The starting design was an 85-residue minibinder modelled against bacterial ribosomal RNA small subunit methyltransferase I. Its first helix lay across a largely hydrophobic surface of the target, while its third strand paired with a target strand through backbone hydrogen bonds. All structures and binding outcomes here were computed, not measured.

Target sequence: MSLSGTGKLYLVATPIGNLKDITLRALEILKSADVIASEDTRRTGELLKHYGIGKRPLLSFHDHSGPGRVREIVSLLKEGRSVALVTDGGTPLVSDPGFPLVREAVREGIRVEALPGATAVIPALVASALPAERFSFIGFLPAKSNRRKKELRELEGREETLVFFESPHRLAAALREMNEIFGGREAAVCRELTKKFEEIERGNLSRLAEEWETRKPKGEFVIVIAGKGRKKVFRTPSPTPSPPKGERGGRGGKHP

Starting binder sequence: MSSTRRYPRADGVGVFVDGELVLAVRVLSDDAEERARDRARALEAAVRLAEILVAAGFRHLTIVQLEYVGPVTEAEFEEELRRAR

The predicted pose of the binder on its target:
């Protein structure tokens, strides 16, 4: 074991709807972590029993746990103990009860590791057909229009693909404002990805904004928008020469 | 101690907060299909961390996927991730 003087904070997502989707690594962490923190320790205990893990030290942790609980967990991490924070998986909406803990852990230089789990972001990136080697995850924009527009203006110059979450209540307004500020970029609006009634629409942002003015949105949305200055609408993919084997030198950073 | 080991190839995913690298997940499999699957898992982990960091109030989160062919140490690969930022 390499000793760094601090433990690790593992972010473990629970499977959505199918308990067989848990990874072997997640099971290893749940078996070996010194403490498991979760919002619902009874539900987490039942989950552990289902996986045959047995009884583990559980610590209740939710949005209202207060700064004392955060300090307690950070202290354990600074002592070299590992903590697994169990979060709900598969939803892009976050009032994640762990965010104060993660924020403090990052500020304290504690190693944070998120284990793989279901997310709507990656299917949305794939479905968008937009470049994904470099992208920025923005999440939800501010609910108030003036603050939302201010943030969009700050993002207007970004050249990487941008990924947003949005609720049905604000979808039409957000798309309209995105169109006003970003212009007619290529985008994708993805509804209810990985769920029974998923829908994916790609196109110019102006058309998407116009369409969703009249549709009745339901469910959760991921919006993927091309970076600035991408005039590839009429580009035909050309064959790319294979790079020489065994050498990429400093050229590995060409993706931005 | 593996910090000085040189790998003939390193693929991976980096998460940047305010321009600082806060997570680097390396993928070292010799098999191309295993590398692709492991990189997909690394990307899932990176996105989950980014979702949590954004909920915690961090901004300027960028995720970078990098394929690097050539001898590289762990520290050198992290520097290549920073260059690709």
């Amino acid at each position: 074991m390499s000793l760094s003087g601090t433990g690790k904070l593992y972010l473990v997502a629970t499977p959505i709807g199918n308990l067989k989707d848990i990874t072997l690594r997640a099971l290893e962490i749940l078996k070996s972590a010194d403490v498991i923190a979760s919002e619902d320790t009874r539900r987490t205990g039942e989950l552990l029993k289902h996986y045959g893990i047995g009884k583990r030290p559980l610590l209740s942790f939710h949005d209202h746990s207060g700064p004392g609980r955060v300090r307690e967990i950070v202290s354990l991490l600074k002592e070299g103990r590992s903590v697994a924070l169990v979060t709900d998986g598969g939803t892009p909406l976050v009032s994640d009860p762990g965010f104060p803990l993660v924020r403090e852990a990052v500020r304290e230089g504690i190693r944070v590791e998120a284990l793989p789990g279901a997310t709507a972001v990656i299917p949305a990136l794939v479905a968008s057909a937009l470049p994904a080697e470099r992208f920025s995850f923005i999440g939800f924009l501010p609910a108030k229009s003036n603050r939302r527009k201010k943030e969009l203006r700050e993002l207007e110059g970004r050249e990487e693909t941008l990924v947003f979450f949005e609720s049905p209540h604000r979808l039409a307004a957000a798309l309209r404002e995105m169109n006003e500020i970003f212009g007619g970029r290529e985008a994708a609006v993805c509804r209810e990805l990985t769920k029974k009634f998923e829908e994916i629409e790609r196109g110019n942002l102006s058309r998407l904004a116009e369409e969703w003015e009249t549709r009745k949105p339901k469910g959760e949305f991921v919006i993927v928008i091309a970076g600035k200055g991408r005039k590839k609408v009429f580009r035909t993919p050309s064959p790319t020469p294979s790079p020489p084997k065994g050498e990429r030198g400093g050229r590995g950073g060409k993706h931005p | 101690m593996s910090s000085t080991r040189r790998y003939p190839r390193a693929d991976g995913v980096g998460v940047f907060v305010d321009g600082e690298l806060v997570l680097a997940v390396r993928v070292l499999s010799d098999d191309a299909e295993e590398r692709a699957r492991d990189r997909a898992r690394a990307l899932e982990a990176a996105v989950r961390l980014a979702e949590i960091l954004v909920a915690a109030g961090f901004r300027h989160l960028t995720i970078v996927q990098l394929e690097y062919v050539g001898p590289v140490t762990e520290a050198e690969f992290e520097e290549e991730l920073r260059r690709a930022r």

Each mutant was made from the current lead, initially the starting design, and its mutations were carried forward only if it became the new lead.

## Glu51 and Arg83

The first mutant had asparagine in place of Glu51 and phenylalanine in place of Arg83. Glu51 had hydrogen-bonded to target Thr119 and rested against target Phe137 and Phe165, while Arg83 had no stable contact. The pair was expected to weaken binding. Asn51 kept only the Phe137 contact and Phe83 found no partner, so the shorter side chain at 51 was the likelier cause.

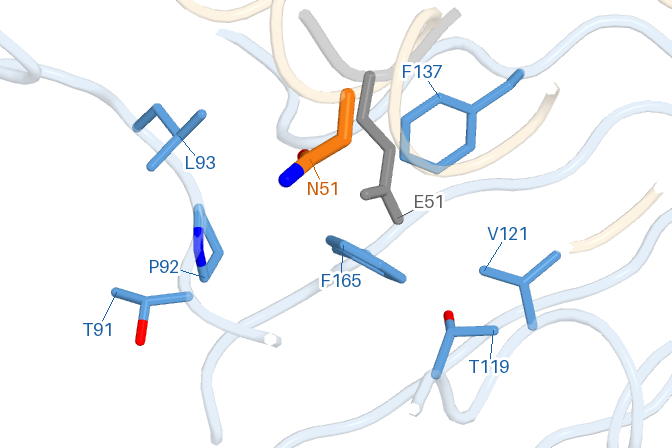
Asparagine (orange) in place of Glu51 (gray), with target residues including Thr119, Phe137 and Phe165 in blue. The close-ups each come from a single predicted structure, whose polar contacts are dashed; a bond that most other predictions lack is treated as absent in the text.

## Ala50 and Glu80

Methionine went in place of Ala50, which sat against target Phe137, and asparagine in place of Glu80, which had no consistent partner. The predicted verdict was strongly destabilizing for binding. The binder could not be placed reliably, leaving no contacts to inspect. Methionine may have crowded the helix against the target, though neither mutation was tried alone.

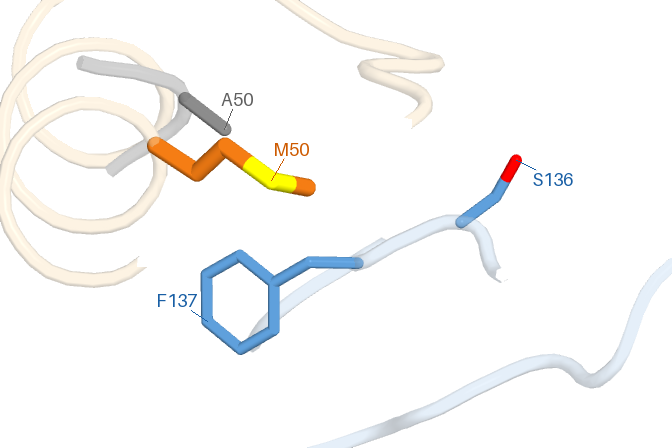
Methionine in place of Ala50, beside target Ser136 and Phe137.

## Ile63

This mutant carried valine in place of Ile63, a third-strand residue that met target Phe135 through both backbone and side chain. Its computed affinity came out behind the current lead's. Val63 kept both interactions, but the binder's Ile52 lost target Val102 and its Ala56 lost a hydrogen bond to target Arg103, while other contacts formed. A smaller side chain perhaps packed less snugly.

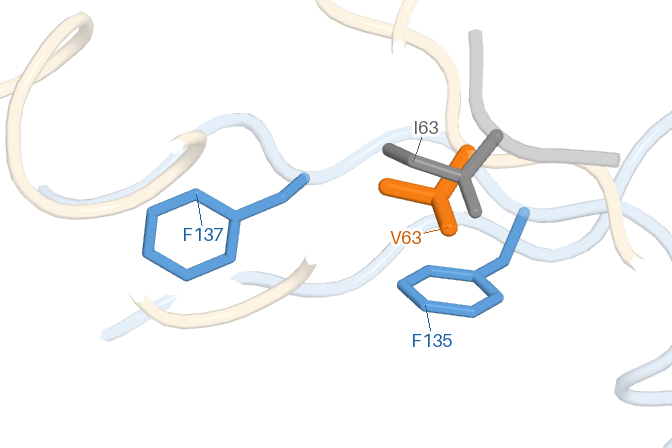
Valine in place of Ile63, with target Phe135 and Phe137.

## His60

Glutamate was put in place of His60, a loop residue that only grazed target Arg158. With this mutation, predicted affinity slipped. Glu60 formed a salt bridge with Arg158, and the binder shifted on the target. That apparently favorable contact did not explain the decline.

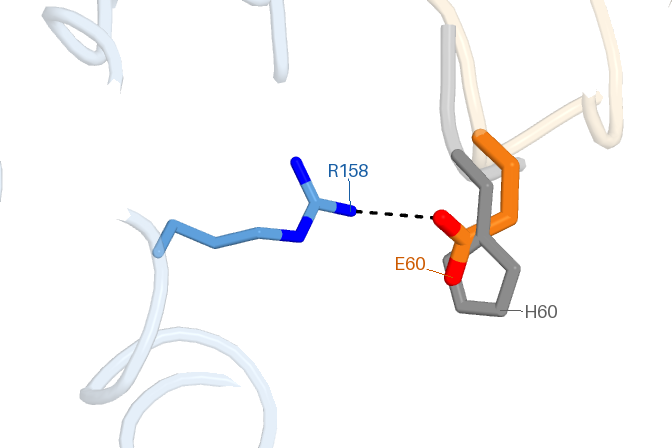
Glutamate in place of His60, near target Arg158.

## Ile52 and Leu61

Valine went in place of both Ile52 and Leu61. From the first helix, Ile52 had touched target Leu11 and Val102, while the backbone of Leu61 had hydrogen-bonded to target Ser136 and Phe137. The mutations were expected to improve binding greatly, and this mutant became the current lead.

Val52 kept both neighbors and Val61 kept the Phe137 pairing. The binder moved, and its Thr62 gained a hydrogen bond to target Arg158. Smaller side chains may have let it seat better, and valine generally suits strands, but the two contributions could not be separated.

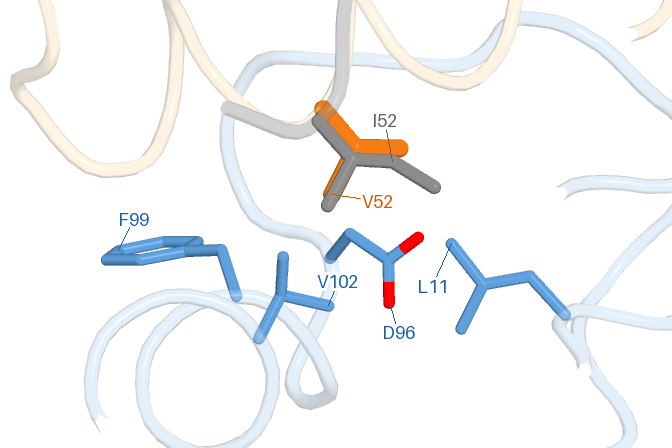
Valine in place of Ile52, among target Leu11, Asp96, Phe99 and Val102.

## Gln65

Histidine was tried in place of Gln65, which had hydrogen-bonded to the backbone of target Ala132 and paired with target Glu133. The change was modelled as highly destabilizing for binding. His65 held on to Glu133, but the Ala132 bond disappeared and the binder shifted. The ring probably could not reproduce the reach of glutamine's flexible amide.

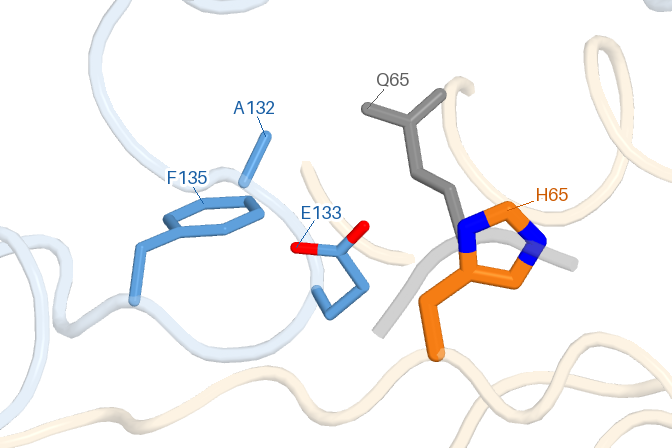
Histidine in place of Gln65, with target Ala132, Glu133 and Phe135.

## Phe58

This mutant had tryptophan in place of Phe58, a loop residue lying against Arg103 and Val106 on a target helix. Its predicted affinity fell far behind that of the current lead. In the altered pose, Trp58 merely brushed target Arg103 and Arg107, suggesting that the larger ring did not fit the same spot.

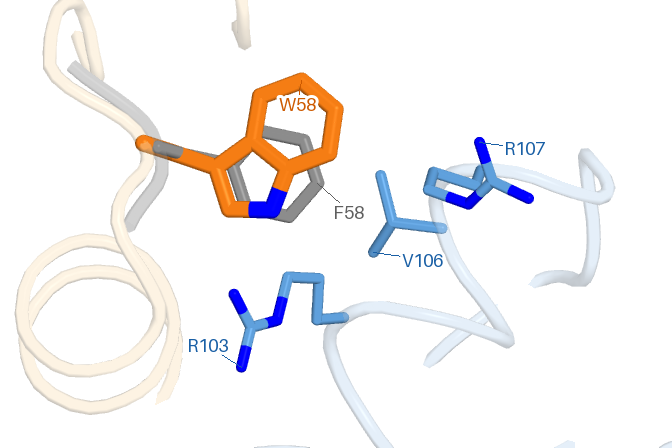
Tryptophan in place of Phe58, by target Arg103, Val106 and Arg107.

## Ala45 and Ala50

Phenylalanine went in place of Ala45 and methionine in place of Ala50. These helix alanines had touched target Pro116 and Phe137, respectively. With both mutations made, computed affinity dropped sharply, and no dependable bound arrangement emerged. Both mutants containing Met50 behaved this way, which hinted at limited room there, although Phe45 may also have contributed.

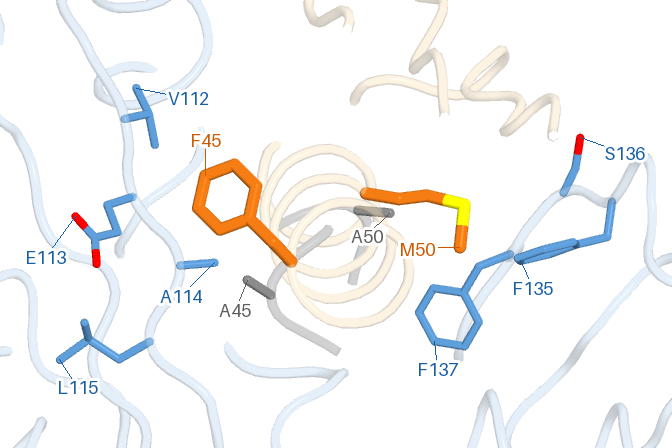
Phenylalanine in place of Ala45 and methionine in place of Ala50, with target Val112 to Leu115 and Phe135 to Phe137.

## Arg59

Lysine was put in place of Arg59, a loop residue in marginal contact with target Ile138 and Glu151. It was expected to leave binding about as it was, and was not kept. Lys59 made a salt bridge with target Glu154, while the binder shifted and its Leu23 left target Glu113. These changes may have offset each other.

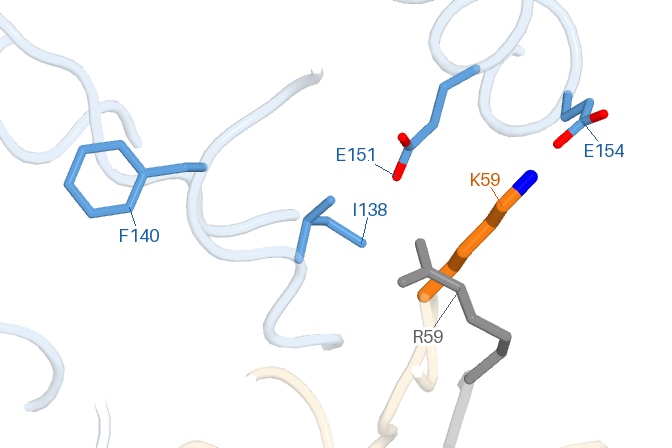
Lysine in place of Arg59, near target Ile138, Glu151 and Glu154.

## Asp11 and His60

This mutant combined leucine in place of Asp11 with arginine in place of His60. Asp11 had no lasting contact, whereas in the current lead His60 touched target Leu155 and hydrogen-bonded to target Arg158. The computed verdict was neutral for binding, and the lead stood. Leu11 found no partner, Arg60 brought a positive charge close to Arg158, and binder Thr62 lost its bond to that residue. The contacts did not explain why this was tolerated.

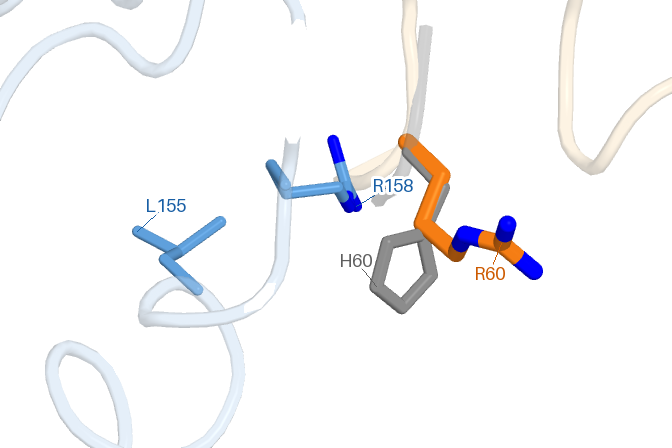
Arginine in place of His60, beside target Leu155 and Arg158.

## Val47

Alanine went in place of Val47, a first-helix residue nestled among target Thr119, Val121, Ile122 and Phe135. Set against the current lead, modelled affinity came out far behind. Ala47 reached only Val121 and Ile122, and binder Glu44 lost contact with Ile122. Removing valine's methyl groups probably left this hydrophobic patch underfilled.

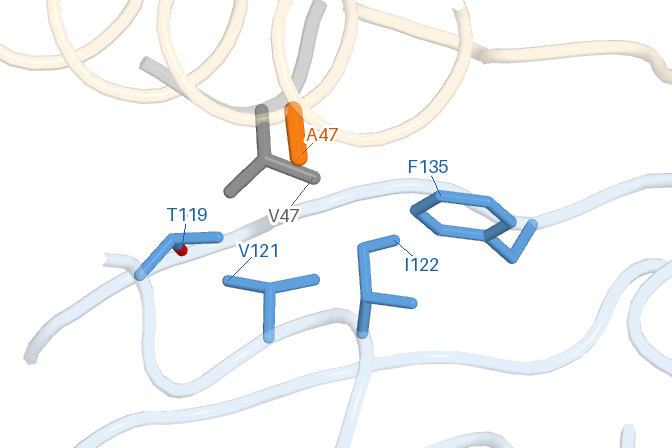
Alanine in place of Val47, among target Thr119, Val121, Ile122 and Phe135.

## Glu20

Arginine was tried in place of Glu20, a second-strand residue with no regular target contact. Predicted affinity climbed, and the mutant became the current lead. Arg20 hydrogen-bonded to the backbone of target Val106. As the binder shifted, its Val22 settled against Val106 and made a backbone pairing with target Val112. This added strand contact seemingly outweighed binder Arg82 approaching the like-charged target Arg111.

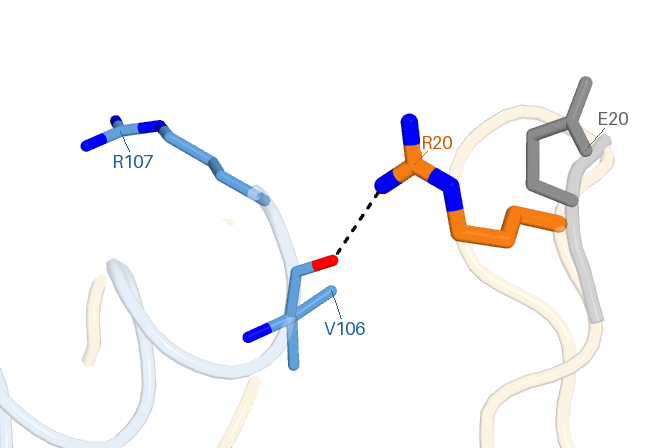
Arginine in place of Glu20, with target Val106 and Arg107.

## Arg41 and Glu51

Glycine went in place of Arg41, which had leaned on target Pro116, and arginine in place of Glu51, which had engaged target Thr119 and Phe137. Together they were expected to weaken binding severely. Gly41 lost its contact, Arg51 kept only Phe137, and the binder moved, parting its Val22 from target Val106 and Val112. Glycine's poor fit to helices and the missing Thr119 hydrogen bond were both plausible causes.

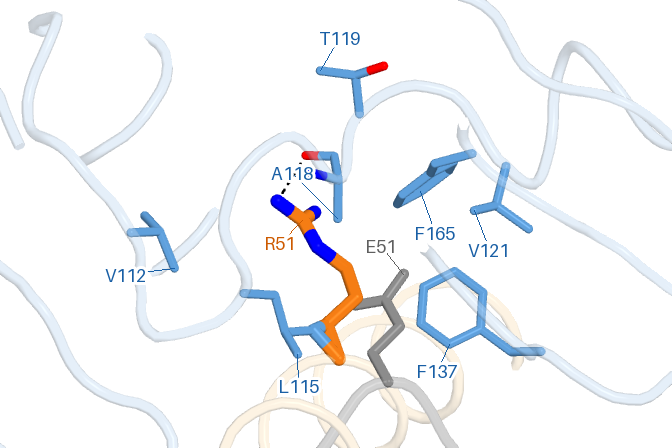
Arginine in place of Glu51, near target Thr119, Val121, Phe137 and Phe165.

## Glu51 and Ala56

This mutant had aspartate in place of Glu51, the partner of target Thr119, and leucine in place of Ala56, which touched target Phe99 and bonded through its backbone to target Arg103. The pair was predicted to destabilize binding.

Asp51 kept target Phe137 but traded Thr119 for target Pro92 and Leu93. Leu56 touched target Phe99 and Val106 but lost the Arg103 bond. The binder shifted, and its Arg20 and Val22 lost their contacts. Either the shorter acid or the bulkier leucine could have displaced it.

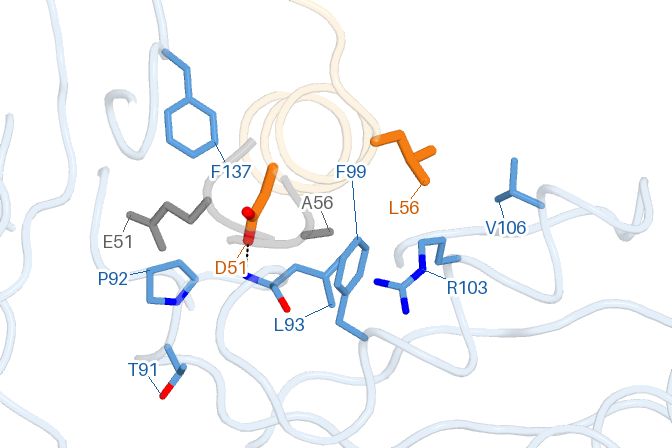
Aspartate in place of Glu51 and leucine in place of Ala56, with target residues including Leu93, Phe99, Arg103 and Phe137.

## Val61

Isoleucine was put in place of Val61, whose backbone paired with target Phe137. Computed affinity came out about even with the current lead, so valine stayed. The pairing persisted, and binder Val22 added packing against target Val112. Either beta-branched residue apparently suited this strand position.

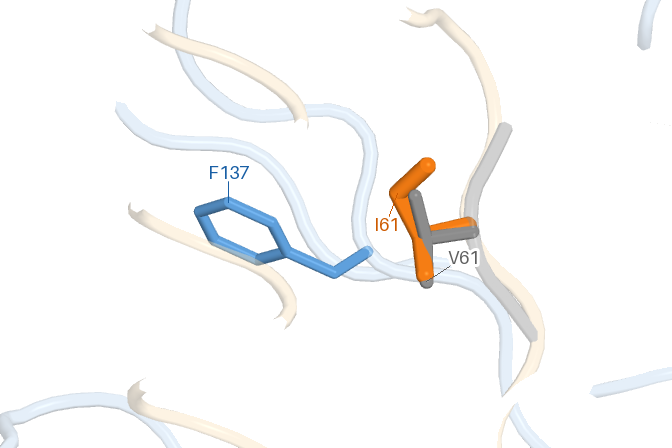
Isoleucine in place of Val61, next to target Phe137.

## The resulting design

The best design had valine in place of both Ile52 and Leu61, and arginine in place of Glu20. It was predicted to bind far better than the start, with a confidently modelled interface.

Final binder sequence: MSSTRRYPRADGVGVFVDGRLVLAVRVLSDDAEERARDRARALEAAVRLAEVLVAAGFRHVTIVQLEYVGPVTEAEFEEELRRAR

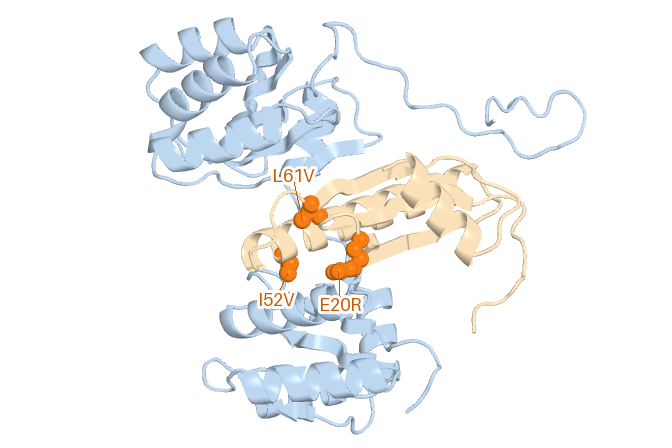
The final complex, with the target pale blue, the binder pale orange and side chains differing from the start as orange spheres.

The predictions favored a close-fitting binder helix, with Val47 filling its hydrophobic patch and, on the evidence of paired mutations, Glu51 reaching target Thr119, valine at 52 and alanines at 45, 50 and 56. Along the third strand, they favored valine or isoleucine at 61, isoleucine at 63 and glutamine's amide at 65. Phenylalanine suited loop position 58, and arginine at 20 drew the second strand further into the interface.

Positive side chains were tolerated at binder positions 59 and 60. The predictions argued against glutamate at 60, a larger ring at 58, smaller side chains at 47 or 63, histidine at 65 and, less certainly, glycine at 41 or added bulk at the helix alanines.